# Designing a nanobody against epoxide hydrolase EphG

EphG is a bacterial epoxide hydrolase, an enzyme that opens epoxide rings with water.

Target sequence: MSADTPLAIAQSFLKAMEPLDYDTALKLVAPDCTYINPPPIGAVTGPAGIRAVLEPFFAPTLENEFRILRAAVSGDVVCLERLDRHKLADKWVELPVTGIFEIHDGLITYWRDYFDAATILNQWPRG

Starting nanobody (VHH): QVQLVESGGGSVQAGGSLRLSCAASGSGFIIYITGWYRQAPGKQRELVAAISRGGATEYADFVKGRFTISRDNAKNTVYLQMNSLKPEDTAVYYCKAKIGYRGSLPPPEYYWGQGTQVTVSS

Modelled complex:
């Protein structure tokens, strides 16, 4: 069973998000999952809340790669050091991210990303 | 195994229009991004336009608003509407898609279609 460990579940979620396969990704998310980003985004709840944050953010991306650099696991808690890479028109944008996931009963119940918001906002299209 | 099938090529006079289609056949796959490329005799293959699963688009500078790429997710088909065609648009047009399967393995790979000829006469 490929998604039976907390690490495998977190990896599967990120893998599904590379092609923006929200249907597959969000099936791994608990209905009351807490998803936290640095300000000004803050915290949202559940699959619908997560989609509402991610869909507008990823709308300009042509390709996404969520490169895992290091992983540490303690029980149900997964820590992933990542380099998130996004292809926009004419450039790649890179963002170092550290994320914390908690997994219970095969579902993500907590997801918090730590990153420098200015690094990504200064490179992102304004509209 | 996924196959990409181009259609819609042909001959047209300058100023005319053509609509190319790229359909992905098969099941169990997910398409990350699809692009149209073209190759004229003696030239290198070059990007014309690309569209991601999320709908983001990229166009080569020579397109200058004449071509529009679009996607029908229900049919796994990507279209290239080519308007105001010029003799210099004459080339074989290829569709290229980055395709993977749900799960971790294997990694997604690029696939090419067979190409469809577009000929624009003056």
């Amino acid at each position: 069973m490929s998604a039976d460990t907390p690490l495998a579940i977190a990896q599967s979620f990120l893998k599904a998000m590379e092609p923006l396969d929200y249907d597959t990704a969000l099936k791994l998310v608990a209905p009351d999952c807490t998803y936290i980003n640095p300000p000004p985004i803050g915290a949202v709840t559940g699959p619908a809340g997560i989609r509402a944050v991610l869909e507008p953010f990823f709308a300009p991306t042509l390709e996404n790669e969520f490169r895992i650099l290091r992983a540490a696991v303690s029980g149900d808690v997964v820590c992933l050091e990542r380099l998130d890479r996004h292809k926009l028109a004419d450039k790649w944008v890179e963002l170092p991210v550290t994320g914390i996931f908690e997994i219970h009963d095969g579902l993500i119940t907590y997801w918090r990303d730590y990153f420098d918001a200015a690094t990504i906002l200064n490179q992102w299209p304004r509209g | 195994q996924v196959q990409l099938v181009e259609s819609g090529g042909g001959s047209v006079q300058a100023g005319g229009s053509l609509r190319l289609s790229c359909a992905a056949s098969g099941s169990g796959f997910i398409i990350y991004i699809t692009g149209w490329y073209r190759q004229a005799p003696g030239k290198q293959r070059e990007l014309v336009a690309a569209i991601s699963r999320g709908g983001a688009t990229e166009y080569a500078d020579f397109v200058k608003g004449r071509f529009t790429i679009s996607r029908d997710n229900a049919k796994n088909t990507v279209y290239l509407q080519m308007n105001s065609l010029k003799p210099e648009d004459t080339a074989v047009y290829y569709c290229k898609a980055k395709i993977g399967y749900r799960g971790s393995l294997p990694p997604p790979e690029y696939y090419w279609g067979q190409g469809t000829q577009v000929t624009v006469s003056s």

The site on EphG includes one patch from Lys15 to Asp21 and another from Pro60 to Glu63, with Lys87 nearby. Both mix nonpolar and charged side chains. Numbering runs sequentially along each chain and follows no antibody scheme. All structures and binding effects described here are computed predictions, not measurements.

Each trial makes one replacement in the current lead, the best design so far, beginning with the starting nanobody.

## Around target Pro19 and Asp21

Q: Does R102G improve the fit to the target?

A: No, predicted binding worsens greatly. Binder Arg102, in CDR3, forms a salt bridge with target Asp21. Glycine has no charge to offer and makes a loop more flexible, either of which may explain why the variant cannot be placed reliably on EphG.

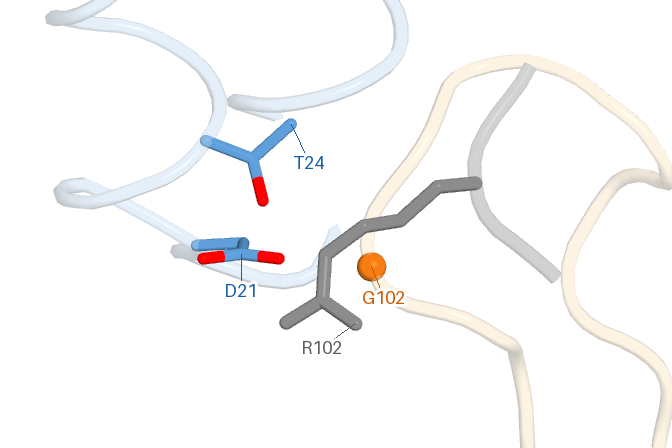
R102G beside target Asp21 and Thr24, with the old side chain gray, the new one orange and target residues blue. The close-ups each come from a single predicted structure, whose polar contacts are dashed; some don't hold up in repeat predictions, and the text doesn't count them.

Q: Consider Y32G. Does it raise, lower or preserve binding?

A: It lowers predicted binding sharply. Binder Tyr32, in CDR1, rests against target Glu18 and Pro19. Aromatic rings pair well with proline, and glycine probably leaves that surface uncovered. No dependable complex emerges.

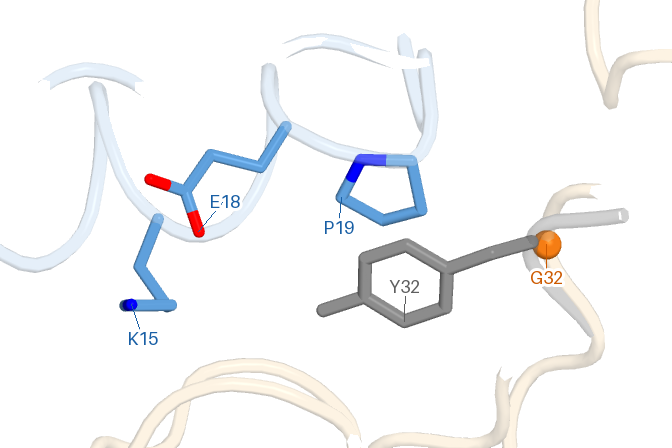
Y32G with target Lys15, Glu18 and Pro19.

Q: Does R102P reduce affinity for the target?

A: Yes, predicted affinity decreases. Proline, like glycine, cannot replace the salt bridge from binder Arg102 to target Asp21, and this variant's placement is also uncertain. Since a rigid and a flexible residue both lose, the missing arginine side chain is the likely common cause.

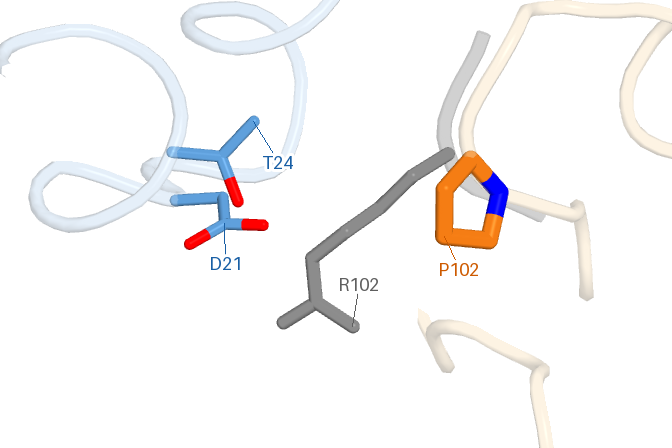
R102P with target Asp21 and Thr24.

Q: Is the R53E variant a stronger or weaker binder than the current lead?

A: Much weaker, by prediction. Binder Arg53, in CDR2, only grazes target Pro19, Leu20 and Asp21 in this model. The variant has no trustworthy bound structure, but a glutamate here would plausibly be repelled by Asp21.

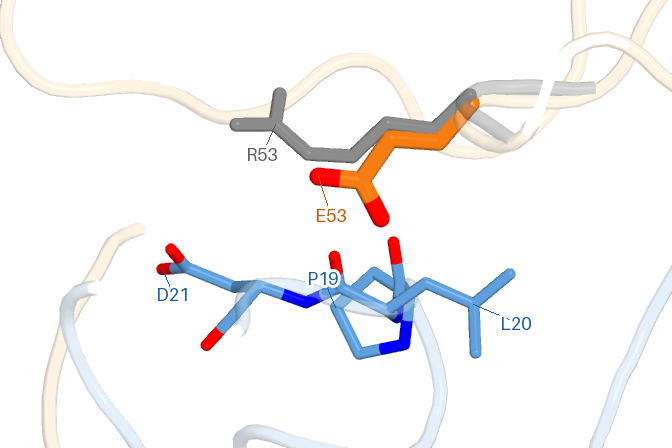
R53E laid onto the earlier design's pose, with target Pro19, Leu20 and Asp21.

Q: In short, what is the expected effect of Y32E?

A: It is expected to diminish binding greatly. The binder again gives up the ring that lies against target Glu18 and Pro19, and the complex becomes uncertain. Repulsion from Glu18 may contribute, although the glycine result suggests that losing the ring is damaging enough.

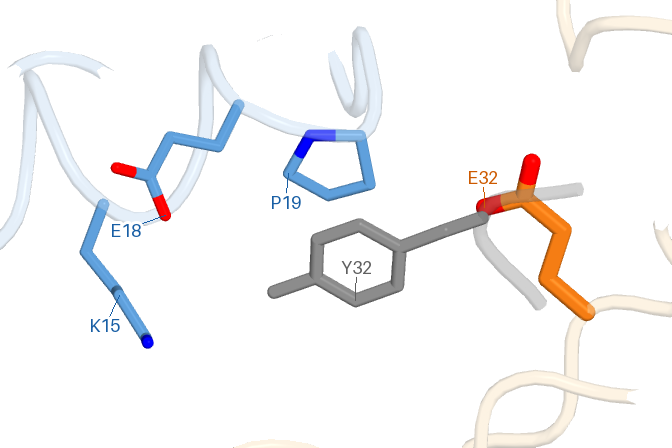
Y32E laid onto the earlier design's pose, with target Lys15, Glu18 and Pro19.

## Around target Leu62 and Glu63

Q: What does T57F do to binding?

A: It enhances predicted binding, and Phe57 joins the current lead. This CDR2 position makes only glancing contact with target Leu62, whether it holds threonine or phenylalanine. The contacts do not explain the gain.

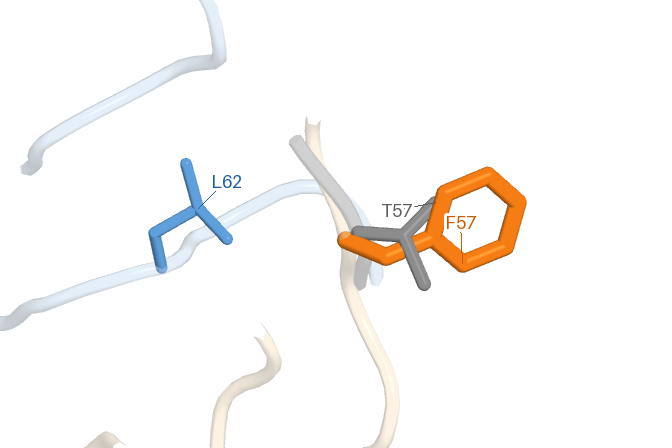
T57F with target Leu62.

Q: Does S52A improve the fit at the interface?

A: Yes, modelled binding improves, and Ala52 is carried forward. Binder Ser52, in CDR2, hydrogen-bonds to the backbone of target Thr61 and sits against Leu62. Alanine gives up the bond but keeps the leucine contact, which may suit its nonpolar methyl group better. A close approach between like charges, binder Glu58 and target Asp90, also disappears, and that may help.

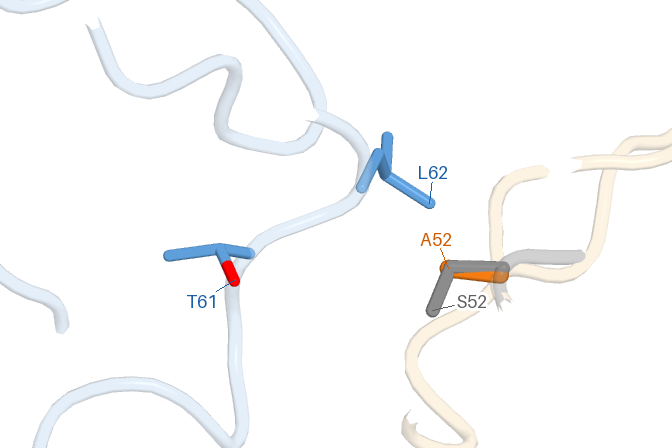
S52A with target Thr61 and Leu62.

Q: Consider A56I. Does it raise, lower or preserve binding?

A: It lowers computed binding by a wide margin. Binder Ala56, in CDR2, nestles against target Pro60, Thr61 and Leu62. Isoleucine is also nonpolar, but its branched side chain is probably too large for the space, and no convincing bound arrangement is found.

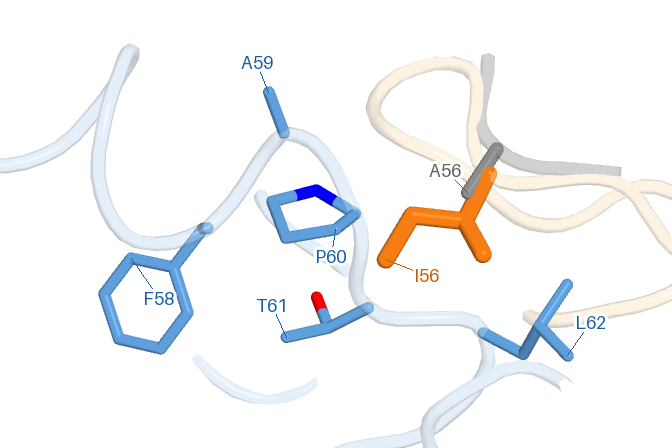
A56I laid onto the earlier design's pose, with target Phe58, Ala59, Pro60, Thr61 and Leu62.

Q: Does E58F reduce the binder's affinity?

A: Yes, predicted affinity falls steeply. Binder Glu58, in CDR2, lies along target Leu62 and forms a salt bridge with Lys87. Phenylalanine could in principle cover the leucine, but cannot match the lysine's charge. Lost pairing or added bulk may be responsible, though the variant's structure is too uncertain to tell.

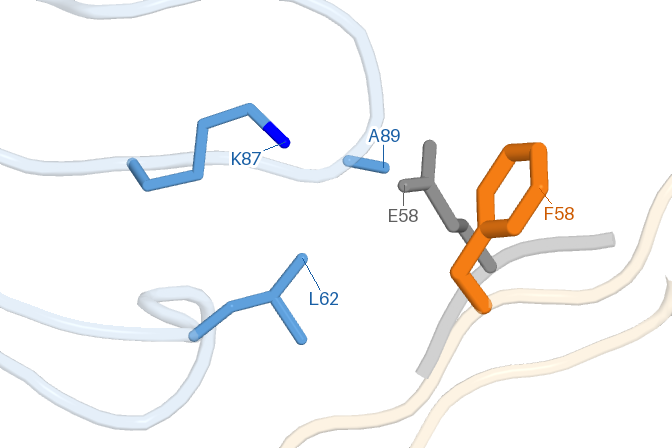
E58F with target Leu62, Lys87 and Ala89.

Q: Is the A52L variant stronger or weaker than the current lead?

A: It is predicted to be far weaker. Binder Ala52 already touches target Leu62, and with leucine the nanobody finds no well-defined position. Since both serine and alanine do better, this spot appears to have room only for a small side chain.

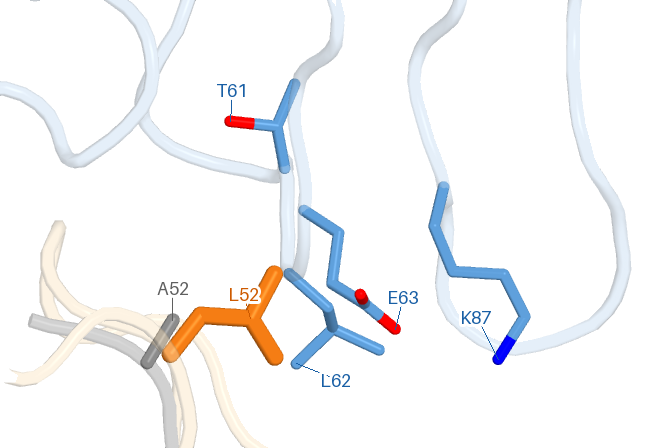
A52L laid onto the earlier design's pose, with target Thr61, Leu62, Glu63 and Lys87.

Q: Briefly, what is the expected effect of K98T?

A: It is expected to diminish binding severely. Binder Lys98, in CDR3, makes a salt bridge with target Glu63. Threonine is short and neutral, so loss of that pairing is the likely reason no reliable complex is obtained.

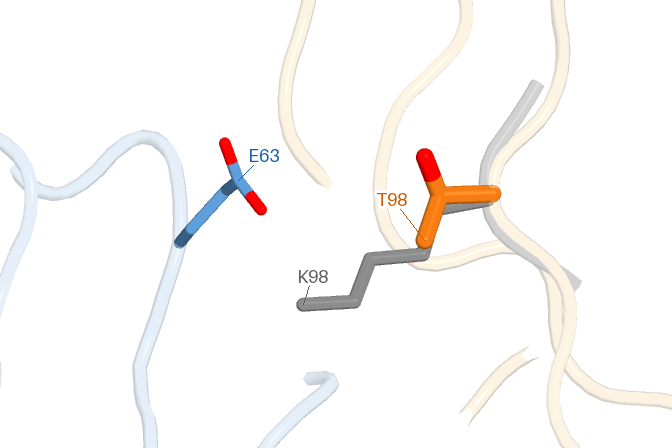
K98T laid onto the earlier design's pose, with target Glu63.

## From target Lys15 to Asp21

Q: What does S104A do to binding?

A: It leaves predicted binding about the same, so the current lead keeps Ser104. This CDR3 residue hydrogen-bonds to target Lys15 through its backbone, and alanine does likewise. The serine hydroxyl therefore seems to contribute little.

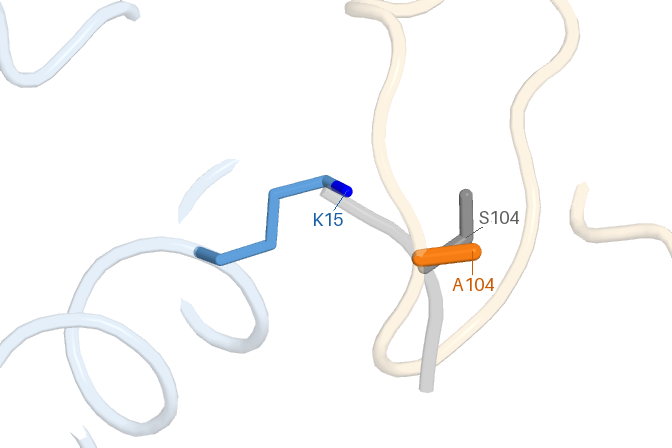
S104A with target Lys15.

Q: Does R53Y improve complementarity with the target?

A: No, modelled binding becomes much worse. In the current lead, binder Arg53 is more closely engaged than before: it presses against target Pro19 and Asp21, hydrogen-bonds to the Leu20 backbone and forms a salt bridge with Asp21. With tyrosine, the binding geometry is unresolved. An acidic and an aromatic replacement both lose, suggesting that arginine's positive charge and reach matter.

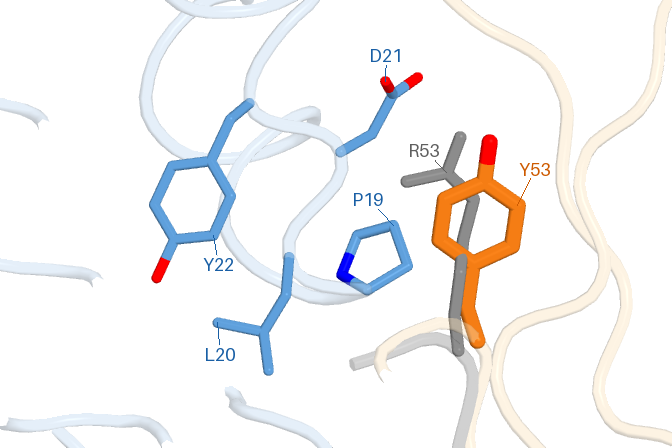
R53Y with target Pro19, Leu20, Asp21 and Tyr22.

Q: Consider P106Q. Does it raise, lower or preserve binding?

A: It raises predicted binding, and Gln106 enters the current lead. Binder Pro106, in CDR3, makes a backbone hydrogen bond to target Lys15, whereas glutamine only brushes that residue. Binder Ser104 also loses its bond to Lys15, while neighboring Leu105 gains contact with target Gln11. Removing proline may let the loop settle differently, with the new packing outweighing the lost bonds.

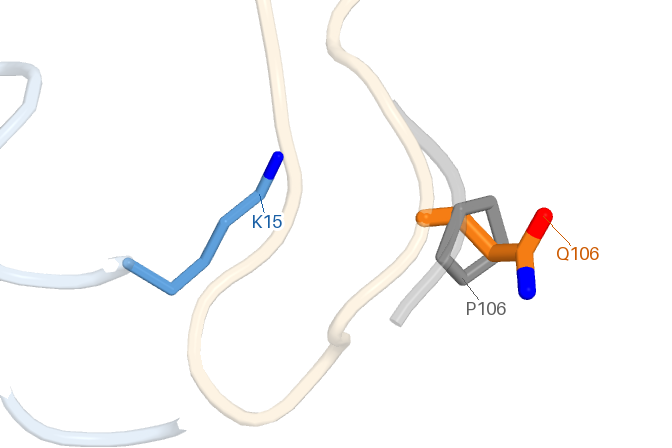
P106Q with target Lys15.

## Beside target Pro60

Q: Does A56F reduce affinity for EphG?

A: Yes, computed affinity drops heavily. Binder Ala56 fits against target Pro60 and Leu62, and the phenylalanine variant cannot be positioned with confidence. As with isoleucine, crowding is the likely cause.

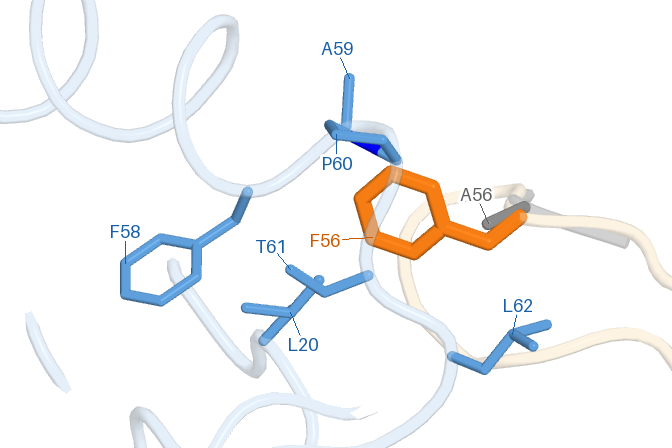
A56F laid onto the earlier design's pose, with target Leu20, Phe58, Ala59, Pro60, Thr61 and Leu62.

## The whole interface

The best design combines T57F, S52A and P106Q. Its interface is modelled with confidence, and it is predicted to bind far better than the starting nanobody.

Final sequence: QVQLVESGGGSVQAGGSLRLSCAASGSGFIIYITGWYRQAPGKQRELVAAIARGGAFEYADFVKGRFTISRDNAKNTVYLQMNSLKPEDTAVYYCKAKIGYRGSLQPPEYYWGQGTQVTVSS

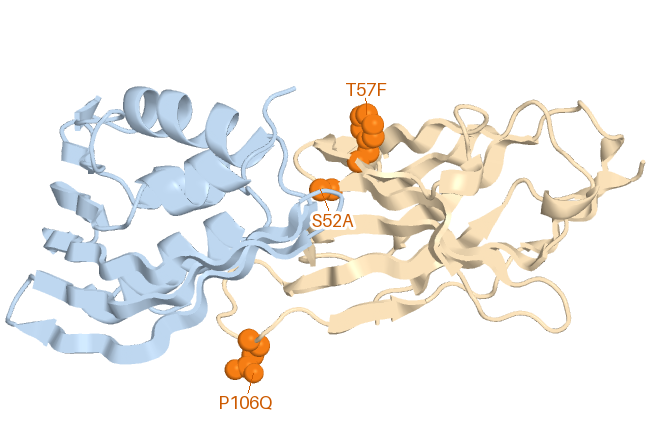
The final complex, with the target pale blue, the binder pale orange and side chains that differ from the start as orange spheres.

## What EphG wants from a binder

The predictions favor complementary charges: binder Arg102 and Arg53 near target Asp21, binder Lys98 opposite target Glu63, and binder Glu58 opposite target Lys87. They also favor the ring of binder Tyr32 against target Glu18 and Pro19. Other modelled contacts remain untested: binder Ile30 meets target Pro19 and Asp21, binder Ile33 meets target Leu62 and Glu63, and binder Tyr110 hydrogen-bonds to Glu63.

Near target Leu62, small side chains are preferred at binder positions 52 and 56, with alanine the best tried at each. Phenylalanine is favored over threonine at 57 for reasons that remain unclear. In CDR3, glutamine is favored over proline at 106, with binder Leu105 lying against target Gln11, Ser12 and Lys15, while position 104 accepts serine or alanine.

On these predictions, avoid removing the complementary charges, stripping the ring from binder position 32, or putting bulky side chains at 52 and 56.